Researcher: The target is an archaeal MmcQ/YjbR family DNA-binding protein: MAPHQGSSQTPSDQLRELLLKLPGVMTGTRFGGEAFFFRKRFFCHFHPTRDHVFLETFVWNNVDAIVREVPGTIPHPEYGGYGWVRLPIDSEDAVSMGRQLIETTYRYLRTTKRISISREEFRAETLGLLSTKLPEIRVKVKESKKRKQIVVEALGVSDYEKADELLKKAIRILKGP

The starting design is a 63-residue minibinder: MADYYEVRLEDKETGDSYTHYVPAEELSNPSFLDPEELEAYKEAQRNGGEKYRLRIRKRRARR

This is the structural model for those sequences.
């Protein structure tokens, strides 16, 4: 417990305290300011502007759902198409909504599942098909001089069992005949 | 038949690359990029990319 929390704290101070208590959340730096990471993924920061302080979180392909669910949340003006939302946190009422946004974002983070498959050969058409058949799955190939990896992630899935089933489907498609 | 895109980002210094396989309807609002990849994507588009090379190819999936 922080001895001075809640009395003279700003909304961002209160939400920062929440973030730091989430298991597996770590701090780092992005854009010259404090940023929050889970499993090395940057997912949250506070963005001060002239008129507002915004809580900004990465919600994958769930932007429209979050905008409907959490009042005051909008797609990020620049990064909304890339899975980011923002919420102004200038008032105590906004702190409650900020907690909801953080909790929902963190639930998605915890249910994100990832499989890396080392293959020297892969069929581009199969990877393309996977991306069109399972839109909750991100398909990426990482390539260096030493190795190629297929990375398949079930993103934005709200529960662990559903994420596991999606990845099993993805593996079945990748294995083909 | 389904259209998809291959979105490749290549680090010019190391030769390392990331190729994303993206359904066509998501290309205009791609949530497929991590934040770090997004910065590389925008850098490669805007100024011809000093650090990253971007290549986008449309493909069609068939059996």
């Amino acid at each position: 417990m922080a001895p001075h929390q809640g009395s003279s704290q700003t909304p961002s101070d209160q939400l920062r305290e929440l973030l730091l208590k989430l298991p597996g959340v770590m701090t780092g730096t992005r854009f010259g300011g404090e940023a929050f990471f889970f499993r090395k993924r940057f997912f949250c920061h506070f963005h001060p502007t002239r008129d507002h302080v915004f809580l900004e979180t990465f919600v994958w392909n769930n932007v429209d759902a979050i905008v409907r669910e959490v009042p005051g949340t909008i797609p990020h003006p620049e990064y909304g198409g890339y899975g980011w939302v923002r919420l102004p946190i200038d008032s105590e009422d906004a702190v409650s909504m900020g907690r909801q946004l953080i909790e929902t974002t963190y639930r998605y983070l915890r249910t994100t599942k990832r499989i890396s498959i080392s293959r020297e050969e892969f069929r581009a058409e199969t990877l393309g098909l996977l991306s069109t058949k399972l839109p909750e799955i991100r398909v990426k190939v990482k390539e260096s001089k030493k190795r190629k990896q297929i990375v398949v992630e079930a993103l934005g899935v709200s529960d662990y069992e559903k994420a596991d089933e999606l990845l099993k489907k993805a593996i079945r498609i990748l294995k083909g005949p | 038949m389904a259209d998809y895109y291959e979105v490749r980002l290549e680090d010019k210094e190391t030769g390392d690359s990331y190729t994303h396989y993206v359904p066509a309807e998501e290309l205009s609002n791609p949530s497929f990029l991590d934040p770090e990849e997004l910065e590389a994507y925008k850098e490669a588009q805007r100024n011809g990319g000093e650090k990253y090379r971007l290549r986008i190819r449309k493909r069609r999936a068939r059996r």

Where do they meet?

Modeller: The binder's second strand pairs with target strand residues V139 to E143, beside the target helix bearing A124 and G128. The binder's following loop and helix meet target aromatics, including Y79 and Y82, and the basic R30, R41 and K140. All structures and outcomes here are predictions, not measurements, and real binding may differ.

Researcher: Binder Y18, in the pairing strand, rests against target K140 and K142. Does Y18V bind more or less avidly than the start?

Modeller: More avidly, by prediction, so it is carried forward. Valine keeps those contacts, and its beta-branched shape probably favors the strand.

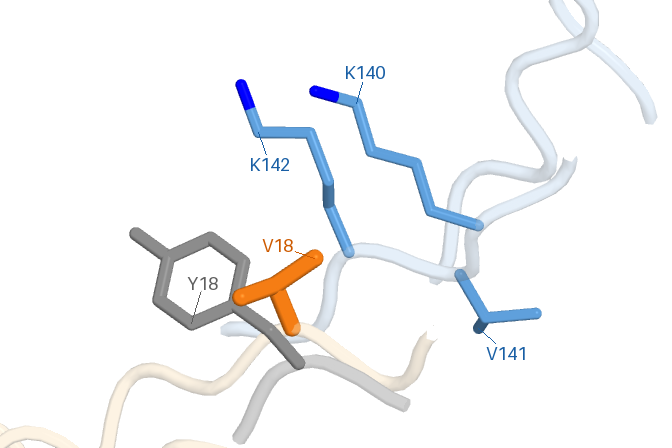
Y18V beside target K140, V141 and K142, with the old side chain gray, the new one orange and target residues blue. These views use one predicted model apiece and draw its polar contacts as dashes; only those that persist from model to model count as bonds in the text.

Researcher: Does V18F, replacing that valine against the target lysines, improve binding?

Modeller: No, predicted binding is worse, and valine stays. Phenylalanine touches target K142 but loses K140, although binder K42 gains a salt bridge to target E78. Aromatic rings seem less suited here.

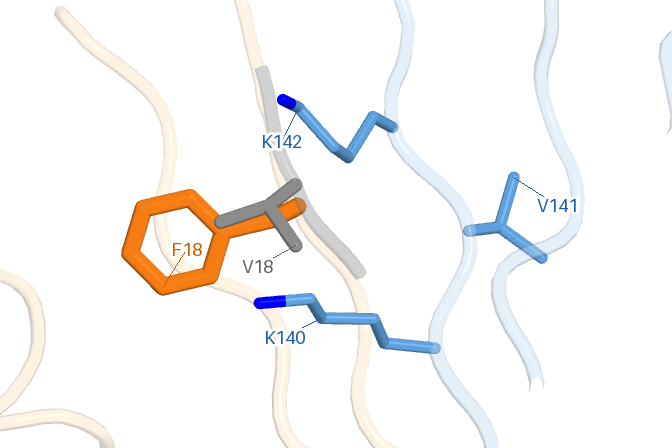
V18F beside target K140, V141 and K142.

Researcher: Binder loop residue L33 only grazes target F58 and R138. Would L33D outcompete the best design so far?

Modeller: No, it is expected to lose. Aspartate forms salt bridges with target R41 and K140, but approaches the target's acidic E153, while binder D34 loses its bridge to K140. Crowded negative charges may outweigh the gains.

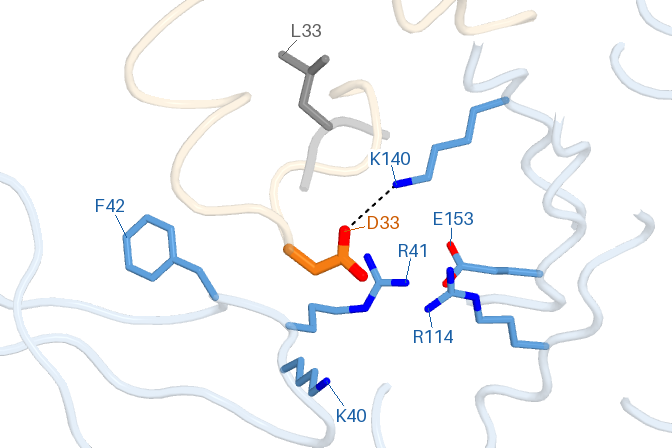
L33D near target R41, K140 and E153, with the old binder overlaid on the new pose.

Researcher: Binder G15, early in the pairing strand, hardly reaches target E143. How avidly does G15Q bind by comparison?

Modeller: About equally in the model, so glycine stays. Glutamine also makes little contact.

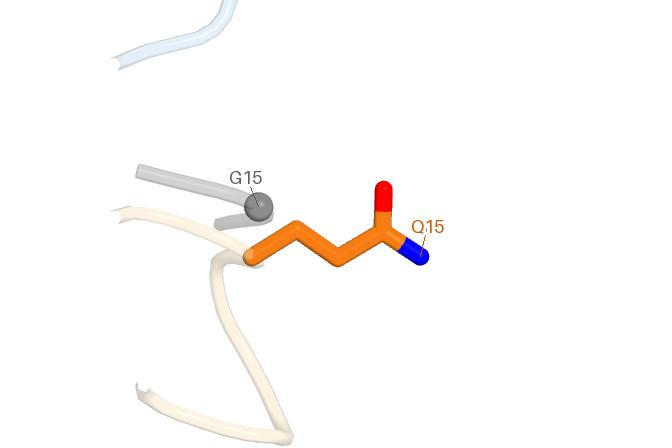
G15Q, with no target residue close enough to draw.

Researcher: In the binder helix, E36 forms a salt bridge with target R30. Does E36Q help?

Modeller: No, computed binding stays about the same, and it is not kept. Glutamine hydrogen-bonds to the backbone of target K40, while binder E39 takes over the R30 bridge, possibly compensating.

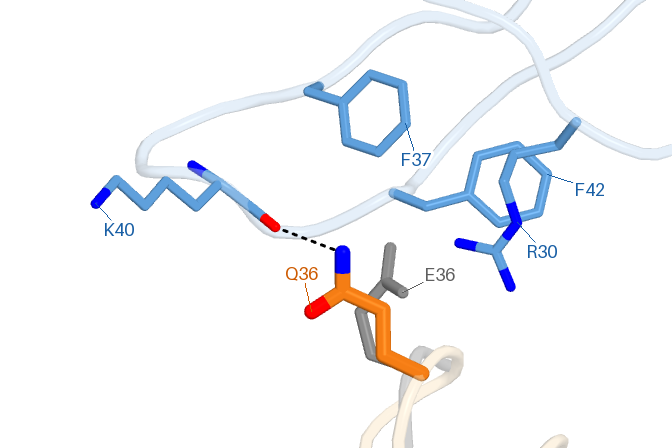
E36Q near target R30, F37, K40 and F42.

Researcher: Neighboring binder P35 lies against target F42 and F58. Would P35A win a competition with the best design so far?

Modeller: Plausibly not; they are modelled as evenly matched, so proline stays. Alanine retains only F42, suggesting the F58 contact contributes little.

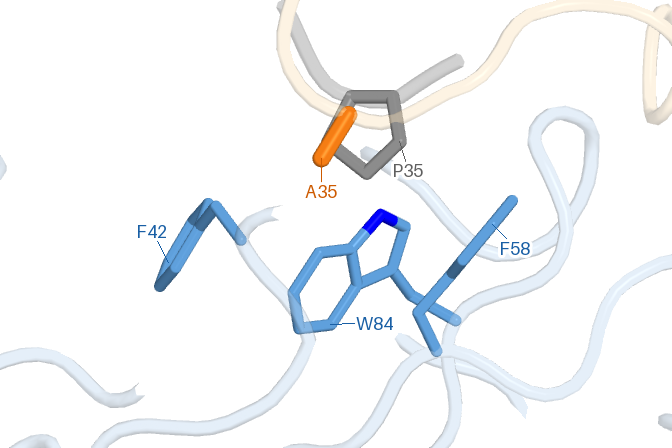
P35A near target F42, F58 and W84.

Researcher: This round combines E6L/S17W/S31M/L38Y. Binder strand residue E6 skims target A124, and S17 pairs with target E143. Loop residue S31 contacts target Y82 and R138, and helix residue L38 meets target Y79 and Y82. Does it bind more or less avidly?

Modeller: Far less avidly, by prediction, so none is kept. Binder W17 preserves the pairing and M31 shifts to target Y79 and W84, while L6 and Y38 lack steady contact. Bulk may disturb the fit against the aromatic patch, but no substitution is isolated.

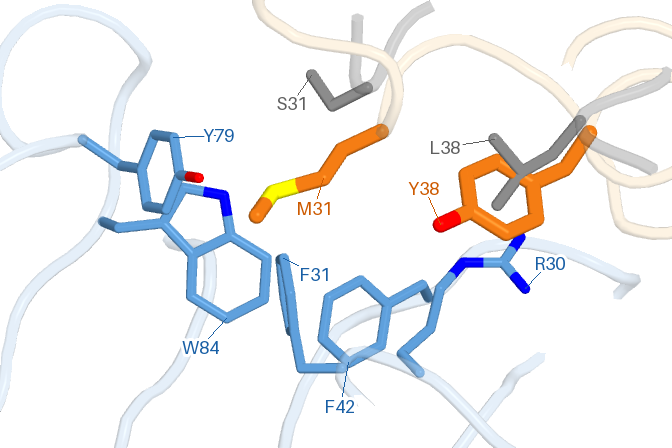
S31M and L38Y near target F31, Y79 and W84, with the old binder overlaid on the new pose.

Researcher: Binder strand residue D16 sits against target S144. Does D16S bind better?

Modeller: No, predicted binding is similar, and aspartate stays. Serine keeps the contact, so the charge seems dispensable. Binder S31 and Y41 gain contacts with target W60 and Y82 respectively, without evident benefit.

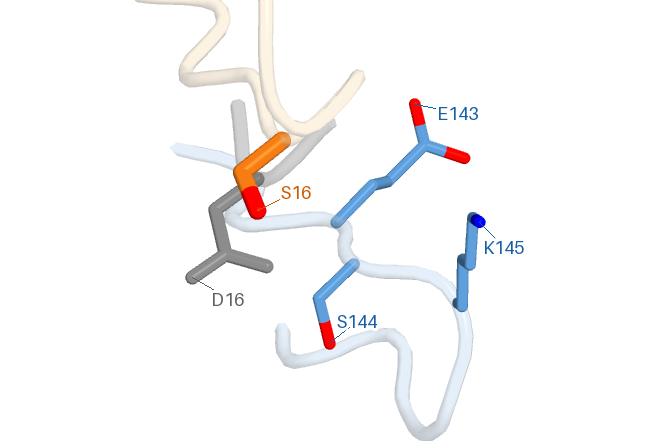
D16S beside target E143, S144 and K145.

Researcher: Binder S17 pairs with the backbone of target E143. Would S17K outcompete the best design so far?

Modeller: The prediction is a tie, so it is set aside. Lysine keeps the backbone hydrogen bond but forms no salt bridge with E143, which may explain why its charge adds nothing.

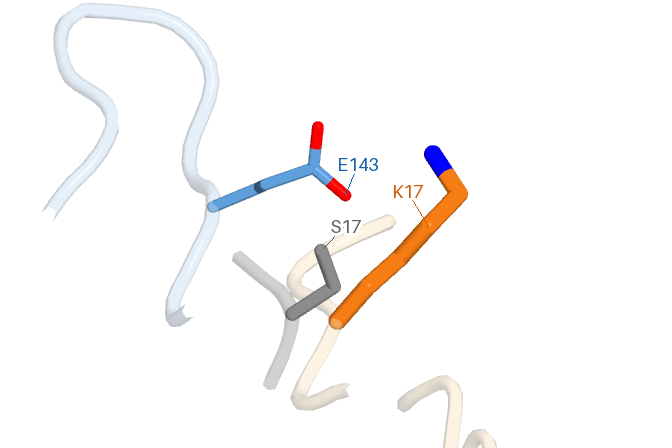
S17K beside target E143.

Researcher: Binder L38 leans on target Y79 and Y82. Does L38A bind more or less avidly?

Modeller: More avidly in the model, making it the best design so far. Alanine touches only Y82, but binder S31 gains contact with target W60 and a backbone hydrogen bond to G81, and binder L33 reaches Y82. Removing leucine may let the loop settle closer.

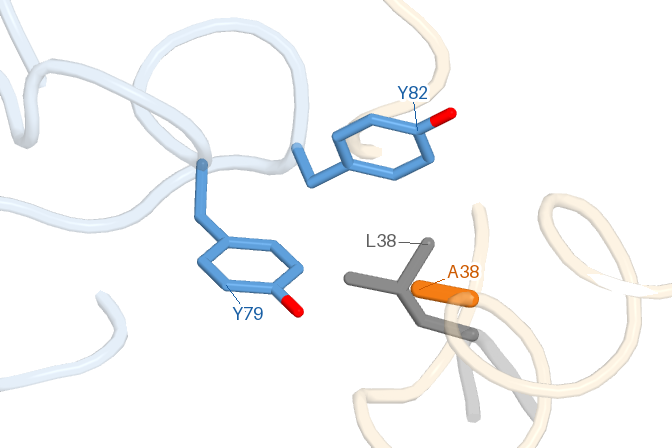
L38A beside target Y79 and Y82.

Researcher: Binder T19 pairs backbone to backbone with target V141. Does T19E improve binding?

Modeller: No, expected binding is about the same, and threonine stays. Glutamate preserves the hydrogen bond, so the strand apparently tolerates it.

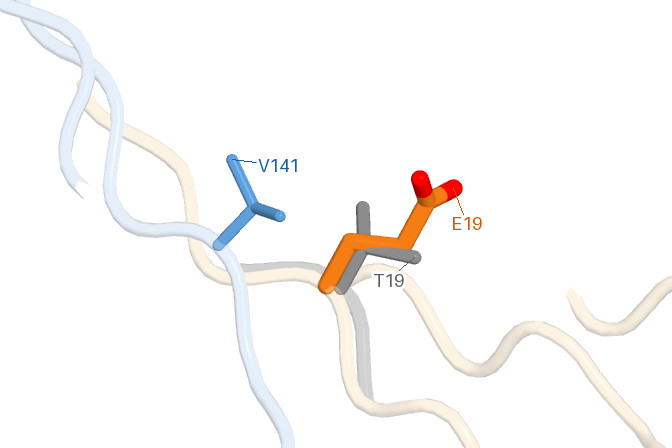
T19E beside target V141.

Researcher: Binder loop residue P30 rests on target Y82. Would P30S beat the best design so far?

Modeller: No, it is predicted to lose. Serine keeps Y82 and adds a backbone hydrogen bond to target G81, but binder S31 loses Y82, and binder E26 loses its salt bridge to target R138. Proline's rigidity probably helps organize the loop.

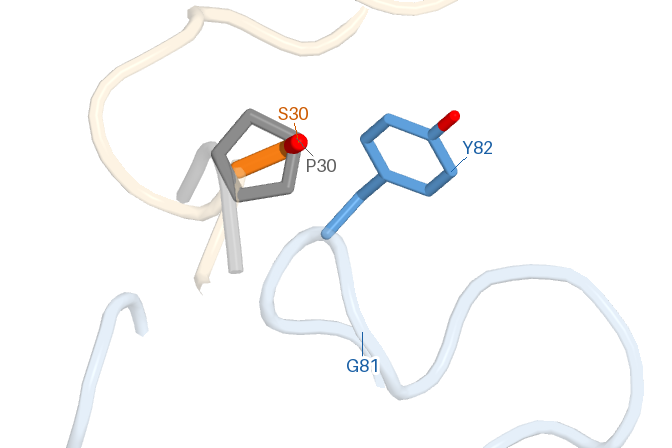
P30S beside target G81 and Y82.

Researcher: Binder S31 touches target W60 and Y82 and bonds to the backbone of G81. How avidly does S31V bind by comparison?

Modeller: Far less avidly, by prediction, so serine stays. The variant cannot be placed reliably, leaving its contacts unknown. A branched, nonpolar side chain may not fit this part of the loop.

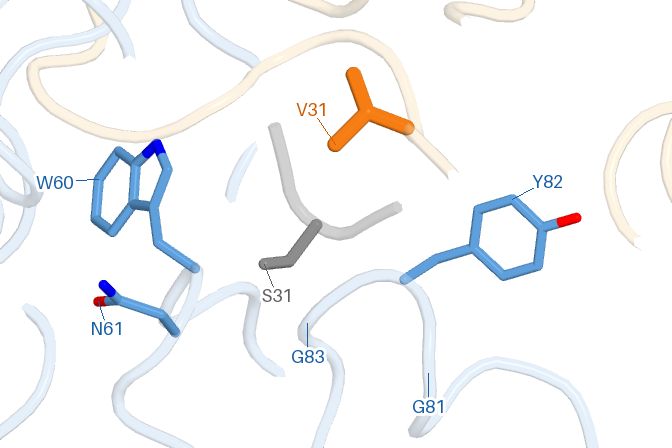
S31V overlaid on the earlier design's pose, near target W60, G81 and Y82.

Researcher: Binder Y4, in the first strand, and Y21 both contact target A124 and G128, and Y21 also pairs with target V139. Binder V22 brushes target S131, and D34 bridges to target R41 and K140. Does Y4T/Y21E/V22T/D34F bind better?

Modeller: No, computed binding is far worse, and all are dropped. No dependable arrangement emerges. Removing aromatic packing and salt bridges together is a likely cause, though their shares cannot be separated.

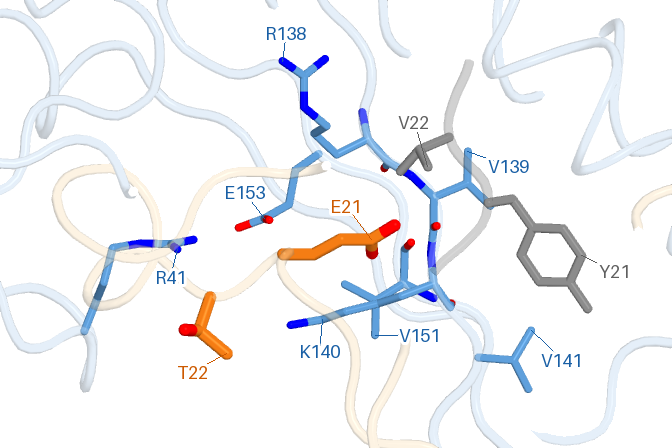
Y21E and V22T overlaid on the earlier design's pose, near target R138, V139, K140 and V141.

Researcher: Binder E6 and V22 scarcely meet target A124 and S131, while S17 pairs with target E143 and P30 touches target Y82. Would E6W/S17Q/V22Q/P30L outcompete the best design so far?

Modeller: No, it is expected to lose heavily. Its placement is uncertain. Losing proline may contribute, as P30S suggests, but this round cannot establish that.

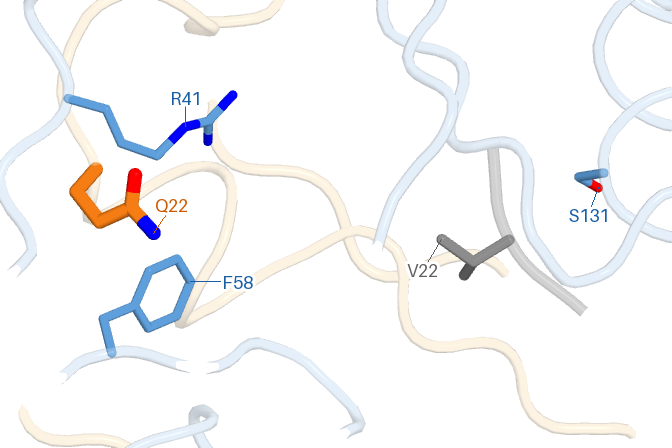
V22Q overlaid on the earlier design's pose, with target R41, F58 and S131.

Researcher: Returning to binder T19, paired with target V141, does T19D bind more or less avidly?

Modeller: Far less avidly in the model, so threonine remains. No reliable complex is predicted. Since glutamate is tolerated, charge alone is an unlikely cause; aspartate's poor strand propensity may disrupt the pairing.

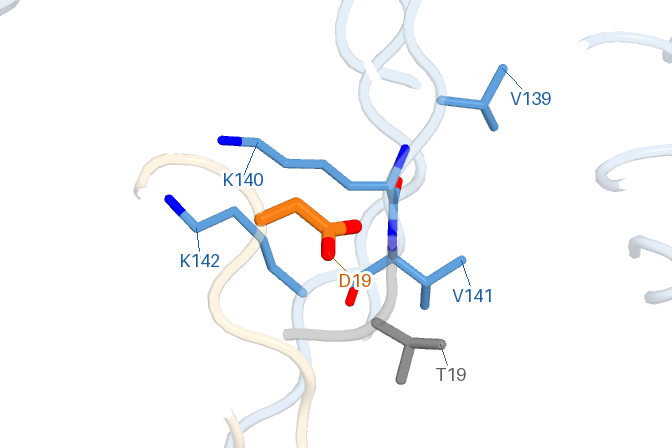
T19D overlaid on the earlier design's pose, beside target V139 to K142.

Researcher: Binder S17 pairs with target E143, loop residue E26 bridges to target R138, E36 bridges to target R30, and helix residue Q45 grazes target Y82. Does S17T/E26Q/E36D/Q45L improve binding?

Modeller: Yes, predicted binding goes up, and all are carried forward. Binder T17 keeps the pairing, Q26 hydrogen-bonds to the backbone of target P135, D36 retains the R30 bridge, and L45 has no consistent contact. Threonine may stabilize the strand, but the credit belongs to the set.

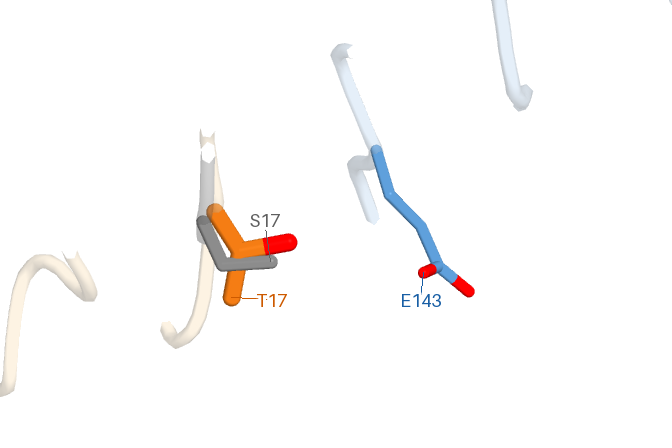
S17T beside target E143.

Researcher: Binder A38 touches target Y82. Would A38I outcompete the best design so far?

Modeller: Plausibly not; they are computed to be evenly matched, so alanine stays. Isoleucine reaches target Y79 as well as Y82, and binder P35 gains target R41. Leucine's disadvantage therefore seems to involve shape more than size.

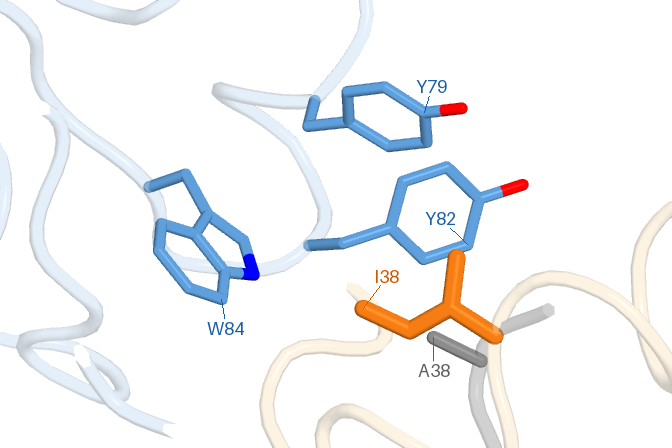
A38I near target Y79, Y82 and W84.

Researcher: Which design is best overall?

Modeller: The one carrying S17T/Y18V/E26Q/E36D/L38A/Q45L, with a confidently modelled interface and far better predicted binding than the start: MADYYEVRLEDKETGDTVTHYVPAEQLSNPSFLDPDEAEAYKEALRNGGEKYRLRIRKRRARR

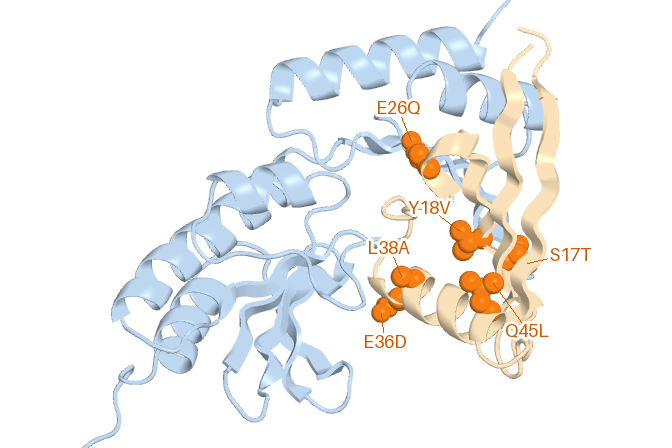
The final complex, with the target pale blue, the binder pale orange and side chains that differ from the start as orange spheres.

Researcher: What does this target want from a binder?

Modeller: The predictions favor a binder strand pairing through positions 17, 19 and 21 with target E143, V141 and V139. They prefer valine to aromatics at 18 and accept threonine or glutamate at 19, but not aspartate. Binder Y4 and Y21 cover the target helix, though neither is tested alone.

Against the target's aromatic patch, they favor a rigid proline at binder position 30, a small serine at 31, and alanine or isoleucine over leucine at 38. The binder's acidic D34, D36 and E37 complement target R41, R30 and K140, although glutamine is tolerated at 36. The predictions argue against another acid at 33, serine at 30 and valine at 31: an added salt bridge or hydrogen bond may not repay disturbing the loop around it.